# An antibody Fv against protein EHM25_07545

The target was protein EHM25_07545 from Nitrososphaerota, or possibly one domain of it.

Target sequence: MDTDDMIIEEGIELVRLARTSVESYIKNRKIINSTIKSNKKSGVFVTIYHLNTMNSQKNLRGCIGYMIPLKNMYDSVIAAAINAATKDPRFSAISERELAEVIFEVSVLTKPSLIRVDNSDVSLNKIVIGRDGLLLESAYGSGLFLPQVPVEQKWDIREYLTNLCYKAGAPPDTWLLPDSKLYTFHSIIFREKLPNREISAENYKVNWEYGSS

Starting Fv, numbered sequentially along each chain: VH: EVQLQESGPSLVKPSQTLSLTCSVTGDSLKYIAISWIRKFPGNKLEYMGYIFDEKNIYYHPSLKSRISITRDTSKNQYYLQLNSVTTEDTATYYCARANLEYWGQGTSVTVSS VL: DIVLTQSPATLSVTPGDSVSLSCRASQSIRKLLHWYQQKSHESPRLLIKYASTRVSGIPSRFSGSGSGTDFTLSINSVETEDFGMYFCQQSLGWLYTFGGGTKLEIK

Predicted structure:
């Protein structure tokens, strides 16, 4: 499935589905079924923020997702949303009262693209800080970082790869080994502006053109 | 700039536990992976292990039964414990960034009765 | 274990001489070989990573070469500040090992 062709209306539907799934579960203990039949199996993350409407500050309230889902995209959003609301170990389950104070975000991930890199600067420029998430599959294990992590940590590309290896349970040079598989991906983010209100889209894919200058 | 400083006892008796601290100062970063390395008399270096987080810790196989590497992120401190020491554990102990690019000053430890 | 054998154990030279230090691995480590300098009472300092990549701030008189099992650190026109110990280290897998070192000393 090619998330580059995703229609904004579909992203709006996913965010509304995430909210409805959580509201139905919290209020009625019912897990809804999607009425949309789809074979799309994109990776998805559902993020819930508590919104302070006085200053528009967002604070993380839960985040669960599937990089490589076994279910179609819509069923994955339903499961991820309920788990983000109730099963994120960093937070207690969301109460019914809180539903009016939270906003929902759905991140739809592109299919991971295998890349080949070596220790040259030219080769490493295939990875764009701020645009690209990374997934490493190695003999030692697998690990991933979402695109925002290296920006938040102020990593350069080599630091990004080194820490990805540690995240995977692997030695820091594992990304150079021929039996390791390194993948790039990016995301399209759809988010409520206010609780149960207008939904906006953010496309990290566009930002790679500006990062090269 | 991140700086590393080792601290702990300079003398430990055989069969006791060696406990060392690596204090990290400078910019506060979420992901600071720390390695422990020791240098024996005679200039032999041995990689002991690393910690990235509580789920991502490696121990040198020869030390695995005796070593523990932990951290306290609220204090920016990383800890090495080596149980049941012998005179063969006499060395200068270093902490370093896990890619071994930047090392602390080292702390000399003698194991002697 | 991957054994790294450094030779010679000691090099006695006059400032201005050019020297080469050898590191040989017991099996192929591709280019995953790194060079360190350690002066008396100092911590090891990384000079060269991945066989030939000089670390930022290291003088251009230092260079590295090699791949597989045979690696060389070269110092063109040794300066008085260069005397001390030199170690190679391999990073293939978790079991990192170091060479026994080469002492660079004034003749």
């Amino acid at each position: 499935m090619d998330t580059d062709d995703m229609i904004i209306e579909e992203g709006i539907e996913l965010v509304r589905l995430a909210r409805t799934s959580v509201e139905s579960y919290i209020k009625n203990r019912k897990i809804i079924n999607s009425t949309i039949k789809s074979n799309k199996k994109s990776g998805v993350f559902v993020t819930i923020y508590h919104l302070n409407t006085m200053n528009s500050q967002k604070n993380l309230r839960g985040c669960i997702g599937y990089m490589i889902p076994l279910k179609n995209m819509y069923d994955s959003v339903i499961a991820a949303a309920i788990n983000a609301a109730t099963k994120d170990p960093r937070f207690s389950a969301i109460s019914e009262r809180e539903l009016a104070e939270v906003i929902f975000e759905v991140s739809v991930l592109t299919k991971p693209s295998l890349i080949r890199v070596d220790n040259s600067d030219v080769s490493l420029n295939k990875i764009v800080i701020g645009r690209d998430g990374l997934l490493l599959e190695s003999a030692y294990g697998s690990g991933l970082f979402l695109p925002q992590v290296p920006v938040e940590q102020k990593w350069d590309i080599r630091e990004y790869l080194t820490n990805l290896c540690y995240k995977a349970g692997a030695p820091p040079d594992t990304w150079l080994l021929p039996d390791s598989k390194l993948y790039t991906f990016h995301s399209i983010i759809f988010r409520e502006k206010l609780p149960n209100r207008e939904i906006s889209a953010e496309n990290y894919k566009v930002n790679w053109e500006y990062g090269s200058s | 700039e991140v700086q590393l400083q080792e601290s702990g006892p300079s003398l430990v008796k055989p069969s006791q536990t060696l406990s060392l601290t690596c204090s990290v100062t400078g910019d506060s970063l979420k992901y600071i992976a720390i390695s422990w390395i020791r240098k024996f008399p005679g200039n032999k270096l041995e990689y002991m292990g690393y910690i990235f987080d509580e789920k991502n810790i490696y121990y040198h196989p020869s030390l695995k039964s005796r070593i523990s590497i932990t951290r306290d992120t609220s204090k920016n401190q990383y800890y090495l414990q080596l149980n049941s020491v012998t005179t063969e554990d006499t060395a200068t102990y270093y902490c370093a960034r896990a890619n071994l690019e930047y090392w602390g000053q080292g702390t000399s430890v003698t194991v002697s009765s | 274990d991957i054994v790294l054998t450094q030779s010679p154990a000691t090099l006695s030279v006059t400032p201005g001489d050019s020297v080469s230090l050898s590191c040989r691995a017991s099996q192929s480590i591709r280019k995953l070989l790194h060079w360190y300098q350690q002066k008396s009472h100092e911590s090891p300092r990384l000079l060269i990573k991945y066989a030939s990549t000089r670390v930022s701030g290291i003088p251009s008189r230092f260079s590295g070469s090699g791949s597989g099992t045979d690696f060389t650190l070269s110092i063109n026109s040794v300066e008085t500040e260069d005397f001390g110990m030199y170690f190679c280290q391999q990073s293939l897998g978790w079991l990192y090992t170091f060479g026994g070192g080469t002492k660079l000393e004034i003749k």

Nothing was measured in the laboratory: all structures and effects on binding are a model's predictions.

## Around the target's Tyr166 and Asp173

The first design carried VL Leu32Val, in CDR1, where the leucine lay against the target's Asp173 and Leu176. Predicted binding was greatly reduced, and the starting Fv remained the running best. The model could not place the variant reliably. Valine is shorter and branches next to the backbone, so it may have failed to fill the space beside these residues.

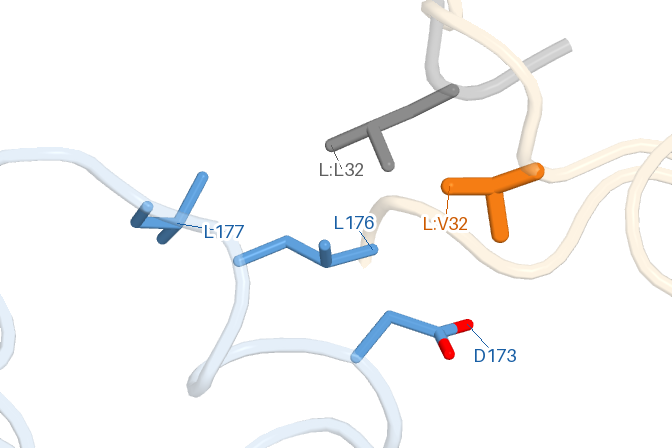
VL Leu32Val, with the old side chain in gray, the new one in orange, and the target's Asp173, Leu176 and Leu177 in blue. Each close-up shows one of several predicted models, with close polar atoms joined by dashes; the discussion ignores those that don't recur across predictions.

VL Trp94Tyr changed a CDR3 residue that touched the target's Tyr140, Tyr166, Gly169, Ala170 and Pro171. The modelled interaction got stronger, and this design became the running best. Tyrosine kept contact with Tyr140, Ala170 and Pro171, gave up Tyr166, and hydrogen-bonded to the backbone of Gly169. Elsewhere, VH Lys30 lost its backbone hydrogen bond to the target's Gln153. The gain probably came from pairing an aromatic face with a hydroxyl able to reach the target's main chain.

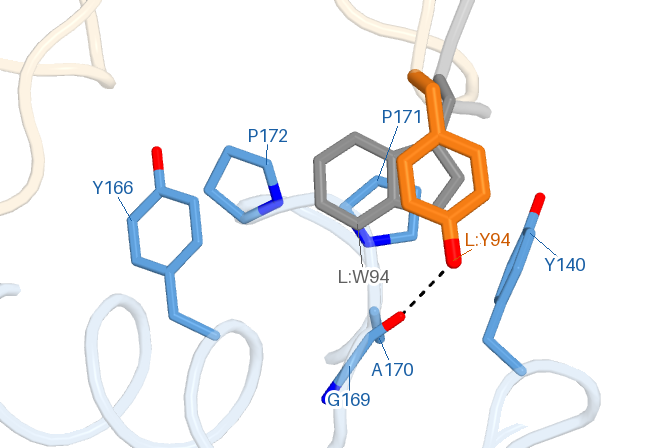
VL Trp94Tyr beside the target's Tyr140, Tyr166 and Gly169 to Pro172.

VH Ala33Leu enlarged a CDR1 side chain resting on the target's Tyr166. The design was predicted to bind far worse than the running best. Leucine still touched Tyr166, and new contacts appeared, including a salt bridge from VL Arg30 to the target's Asp173. However, VL Leu32 lost the target's Leu176, and VH Ser28 lost Glu152 and Gln153. The added bulk may have shifted the whole Fv.

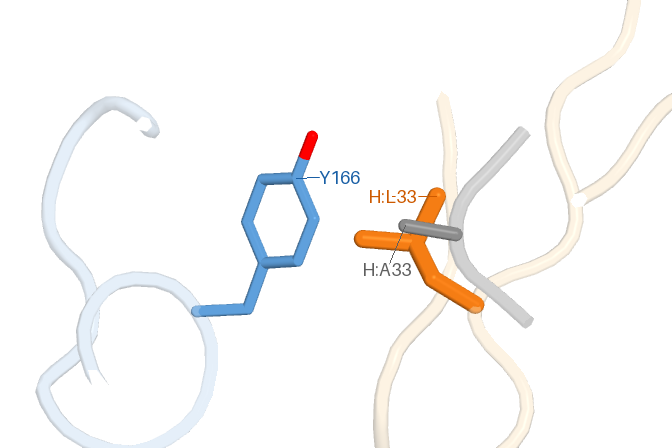
VH Ala33Leu beside the target's Tyr166.

In VL CDR3, Ser91 formed a hydrogen bond with the target's Asp173. The replacement Ser91Thr was expected to reduce affinity sharply. The bond survived, and VH Arg97 gained a salt bridge to the target's Glu159, while VH Ser28 again lost its contacts. These changes do not clearly explain the drop, although threonine's extra methyl group may have crowded a tight site.

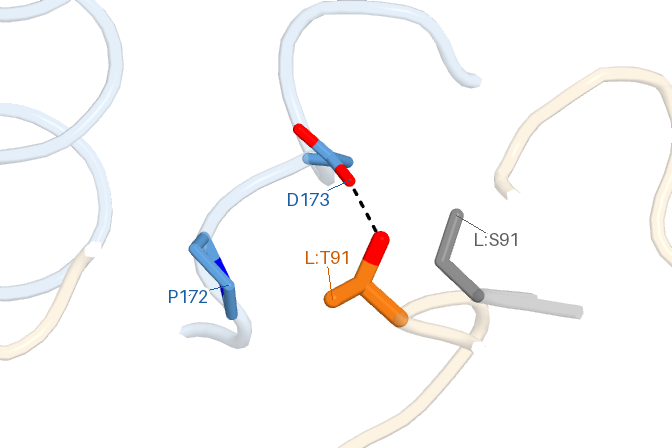
VL Ser91Thr with the target's Pro172 and Asp173.

VL Leu32Tyr put an aromatic ring in place of the leucine touching the target's Asp173 and Leu176. By the model, this design was much less likely to bind. No dependable arrangement of the complex emerged. With both a smaller and a larger residue faring badly, the position seemed to need leucine's particular size and shape.

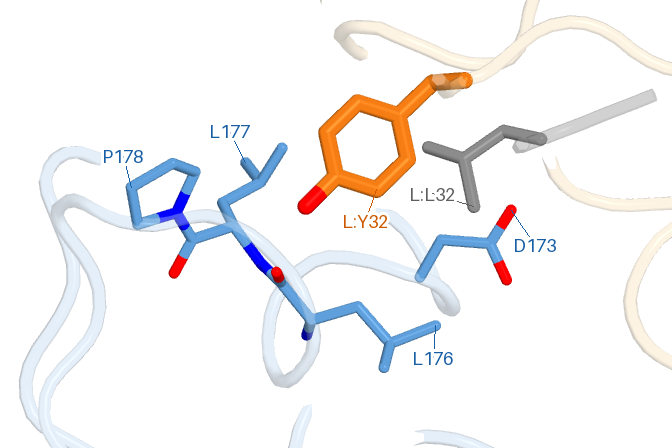
VL Leu32Tyr near the target's Asp173 and Leu176 to Pro178.

VL Gly93Thr added a side chain to a CDR3 position that only grazed the target's Tyr140 and Pro171. Predicted binding fell steeply. Threonine made just a faint contact with Pro171. VH Phe52 gained the target's Phe145, but VL Leu32 lost Leu176 and VH Ser28 lost its contacts. Glycine permits backbone angles that threonine resists, so the loop may have depended on it for its shape.

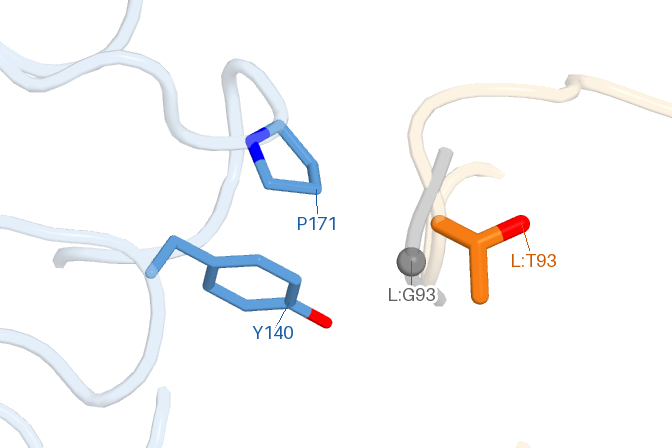
VL Gly93Thr with the target's Tyr140 and Pro171.

In VH CDR2, Tyr50 lay against the target's Tyr166. With Tyr50Ile, the modelled interaction became far weaker. The Fv's placement was too uncertain for contacts to be assigned. Isoleucine is hydrophobic, but it probably could not supply the reach and flat surface that a ring offered to Tyr166.

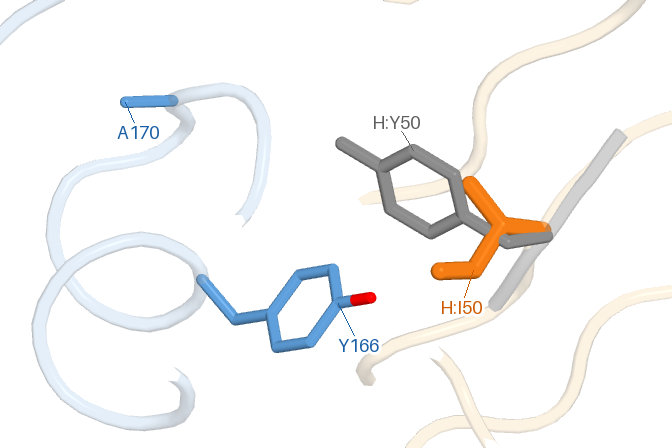
VH Tyr50Ile, laid onto the earlier design's pose, with the target's Tyr166 and Ala170.

## The CDR1 loops and VL position 94

VL Arg30Ile removed the charge from a CDR1 residue in contact with the target's Pro178. Predicted binding was essentially unchanged, and the running best kept arginine. Isoleucine also rested on Pro178, while VH Ser28 lost its hydrogen bond to the target's Glu152. The contact with proline apparently needed only a nonpolar surface, which either side chain could provide.

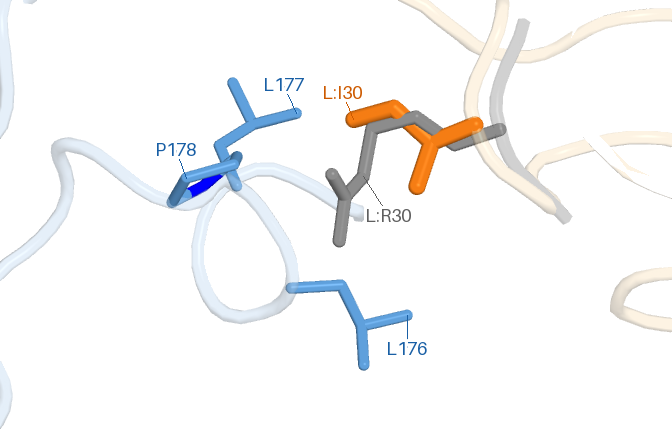
VL Arg30Ile beside the target's Leu176, Leu177 and Pro178.

VL Tyr94Gln replaced the tyrosine that touched the target's Tyr140, Ala170 and Pro171 and bonded to the Gly169 backbone. A large loss of affinity was predicted. Glutamine retained only the contact with Pro171. Although its amide can form hydrogen bonds, it made none to Gly169, and it probably covered this patch less well than a ring.

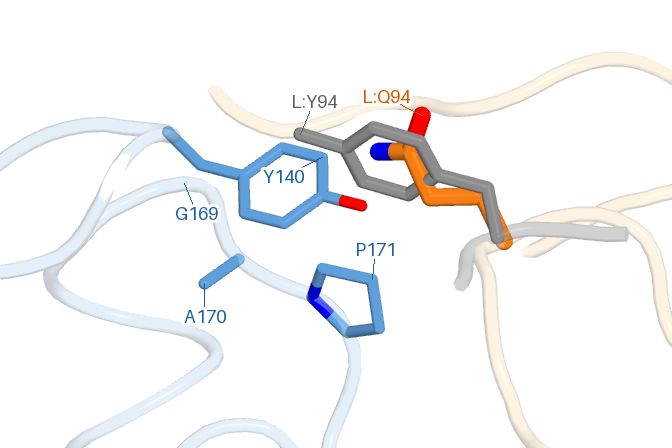
VL Tyr94Gln with the target's Tyr140, Gly169, Ala170 and Pro171.

In the running best, VH Lys30 of CDR1 merely brushed the target's Gln153. The Lys30His design was about as likely to bind, by the model, and was not carried forward. Histidine's contact was equally faint. VH Arg97 gained the salt bridge to the target's Glu159, while VH Ser28 lost its contacts and VH Tyr31 lost Val149. Position 30 appeared to contribute little directly.

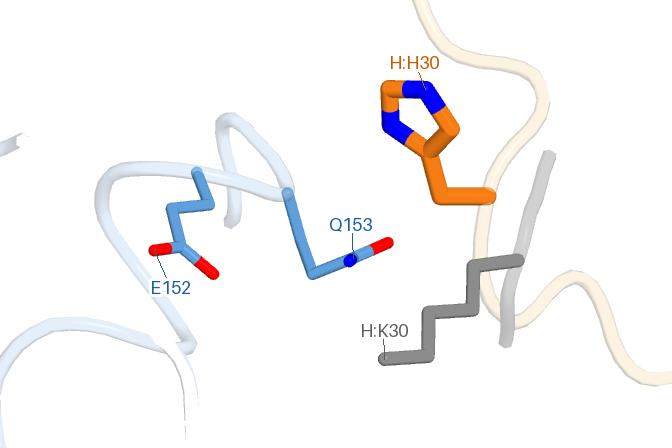
VH Lys30His near the target's Glu152 and Gln153.

VL Tyr94Lys set a long, charged side chain where tyrosine met the target's Tyr140 and Gly169 to Pro171. This design was predicted to bind worse than the running best. Lysine kept Tyr140, Pro171 and the hydrogen bond to the Gly169 backbone, but lost Ala170. VH Ser28 also lost its contacts, and VH Tyr31 lost the target's Val149. Lysine's carbon chain and amino group seemed to imitate tyrosine in part, which could explain why the penalty was milder than with glutamine.

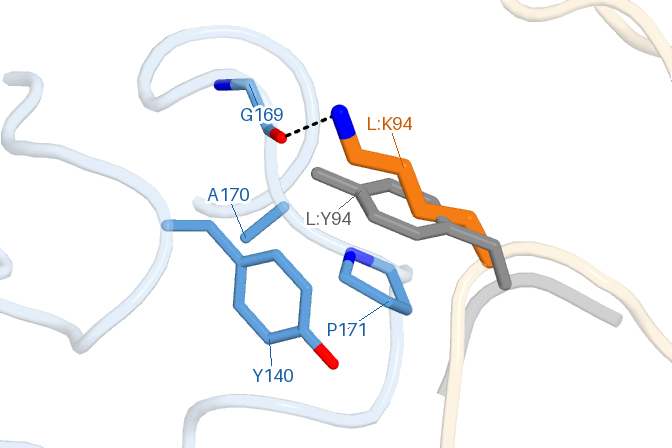
VL Tyr94Lys with the target's Tyr140, Gly169, Ala170 and Pro171.

VH Ser28, in CDR1, hydrogen-bonded to the backbone of the target's Glu152 and Gln153 and lay against Gln153. Ser28Gly left predicted binding about the same, so serine stayed. Glycine had only a glancing contact with Gln153, and the salt bridge between VH Arg97 and the target's Glu159 reappeared. The serine's bonds were probably worth little, as is common at an interface's edge, where water competes.

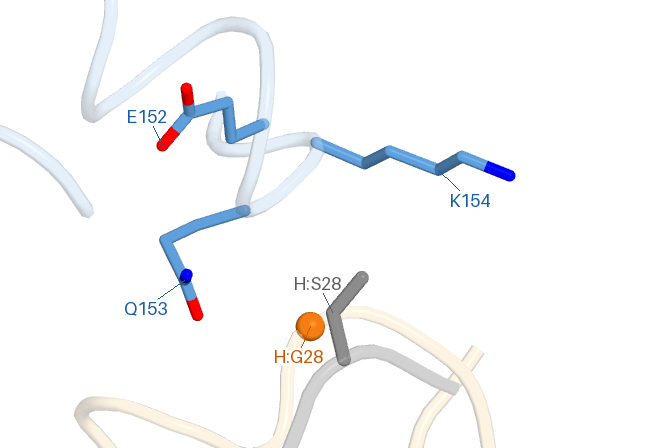
VH Ser28Gly near the target's Glu152, Gln153 and Lys154.

VH Ser28Arg exchanged the same serine, with its bonds to the target's Glu152 and Gln153, for a large cationic residue. Expected affinity hardly moved, and the running best stood. Arginine lay along the target's Gln153 and Lys154 and bonded to the Lys154 backbone. Such tolerance suggested that losing the Ser28 contacts had not caused the earlier declines.

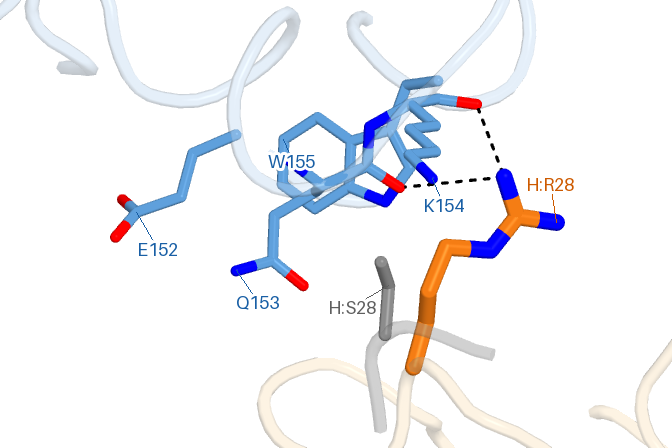
VH Ser28Arg with the target's Glu152 to Trp155.

## The CDR3 loops and VH CDR2

VL Ser91Ile removed the hydroxyl that bonded to the target's Asp173. The modelled interaction weakened greatly. The Fv adopted a different pose, in which the isoleucine's backbone hydrogen-bonded to the target's Tyr140. Threonine and isoleucine both branch next to the backbone, so limited room could account for both results, with the missing hydroxyl a possible further cost here.

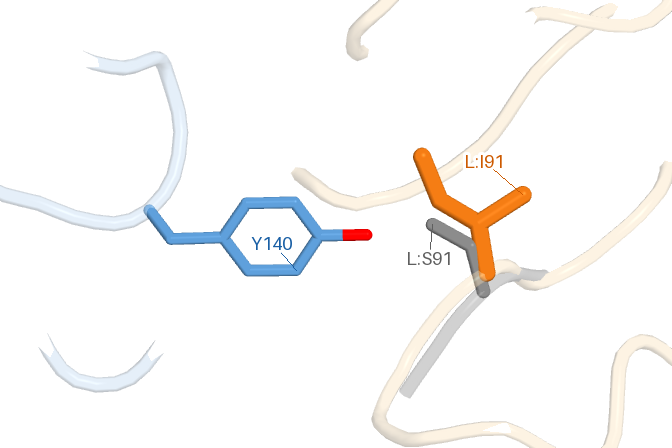
VL Ser91Ile, with the old binder laid onto the new pose, near the target's Tyr140.

VH Phe52Asn made a small polar residue of a CDR2 ring that spanned the target's Asn163, Tyr166 and Lys167. The design was far less likely to bind, by the model. No trustworthy pose was obtained. As at VH position 50, the loss of a broad surface against the target's Tyr166 helix was the likely cause.

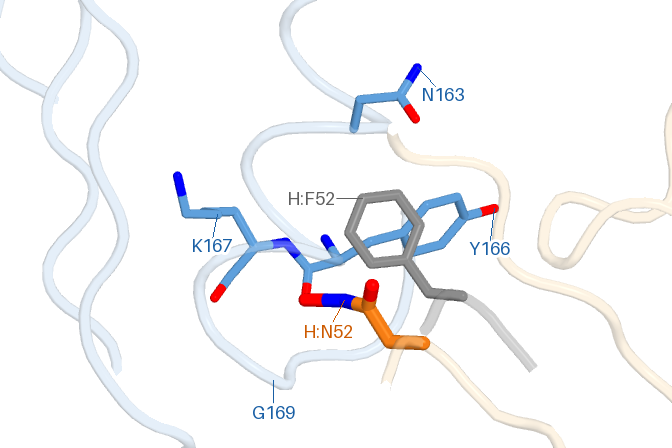
VH Phe52Asn with the target's Asn163, Tyr166, Lys167 and Gly169.

VH Ala98Gly deleted a CDR3 methyl group that touched the target's Tyr166. Predicted binding improved, and this design, which retained VL Tyr94, became the running best. Glycine made no consistent contact with the target, and VH Ser28 lost its contacts with Glu152 and Gln153. The gain was therefore not explained by a direct interaction; extra room or backbone freedom may have let the loop settle more favorably.

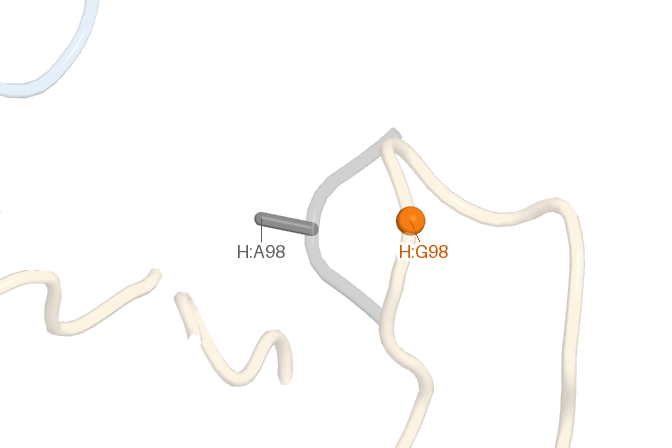
VH Ala98Gly, with the old binder laid onto the new pose and no target residue close enough to be drawn.

On this background, VL Tyr94Ser shortened the side chain that reached the target's Tyr140, Gly169, Ala170 and Pro171. The replacement was expected to reduce affinity and was not kept. Serine only skimmed Tyr140 and Pro171, while VH Asn56 gained contact with Gly169. A hydroxyl so near the backbone apparently could not do the work of one carried on a ring. The contacts did not explain why serine cost less than glutamine had, though their backgrounds differed.

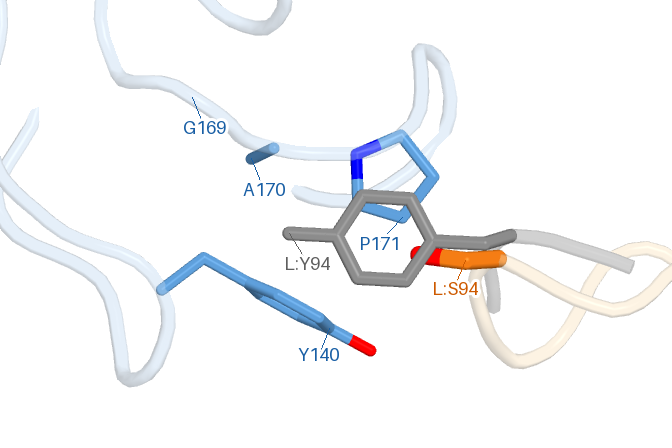
VL Tyr94Ser with the target's Tyr140, Gly169, Ala170 and Pro171.

## The interface as a whole

The best design overall was VL Trp94Tyr/VH Ala98Gly. It was predicted to bind far better than the starting Fv, with moderate confidence in the modelled interface.

Final sequences: VH: EVQLQESGPSLVKPSQTLSLTCSVTGDSLKYIAISWIRKFPGNKLEYMGYIFDEKNIYYHPSLKSRISITRDTSKNQYYLQLNSVTTEDTATYYCARGNLEYWGQGTSVTVSS VL: DIVLTQSPATLSVTPGDSVSLSCRASQSIRKLLHWYQQKSHESPRLLIKYASTRVSGIPSRFSGSGSGTDFTLSINSVETEDFGMYFCQQSLGYLYTFGGGTKLEIK

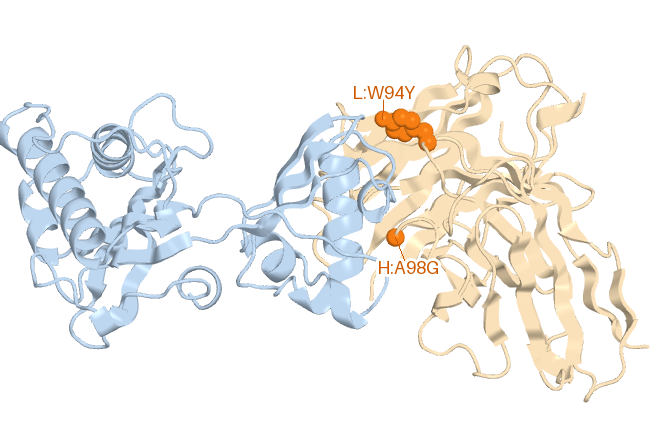
The final complex, with the target in pale blue, the binder in pale orange and the side chains that differ from the start as orange spheres.

The predictions favored aromatic residues at VH 50 and 52 against the target's Tyr166, with small ones nearby: alanine at VH 33 and glycine at VH 98. Around the target's Asp173 and Leu176, they favored leucine at VL 32 and serine at VL 91. Tyrosine was the best residue tried at VL 94, covering Tyr140, Ala170 and Pro171 while bonding to the Gly169 backbone, and glycine was preferred beside it at VL 93.

Other contacts went untested. VL Tyr50 and VH Asn99 also hydrogen-bonded to the target's Asp173 in the final model, and VH Tyr31 covered its Phe145, Val149, Gln153 and Trp155. VH 28, VH 30 and VL 30 accepted the replacements tried without predicted benefit. The changes to avoid, by the model, were removing the rings at VH 50, VH 52 or VL 94, resizing VL Leu32, and adding bulk at VH 33, VL 91 or VL 93.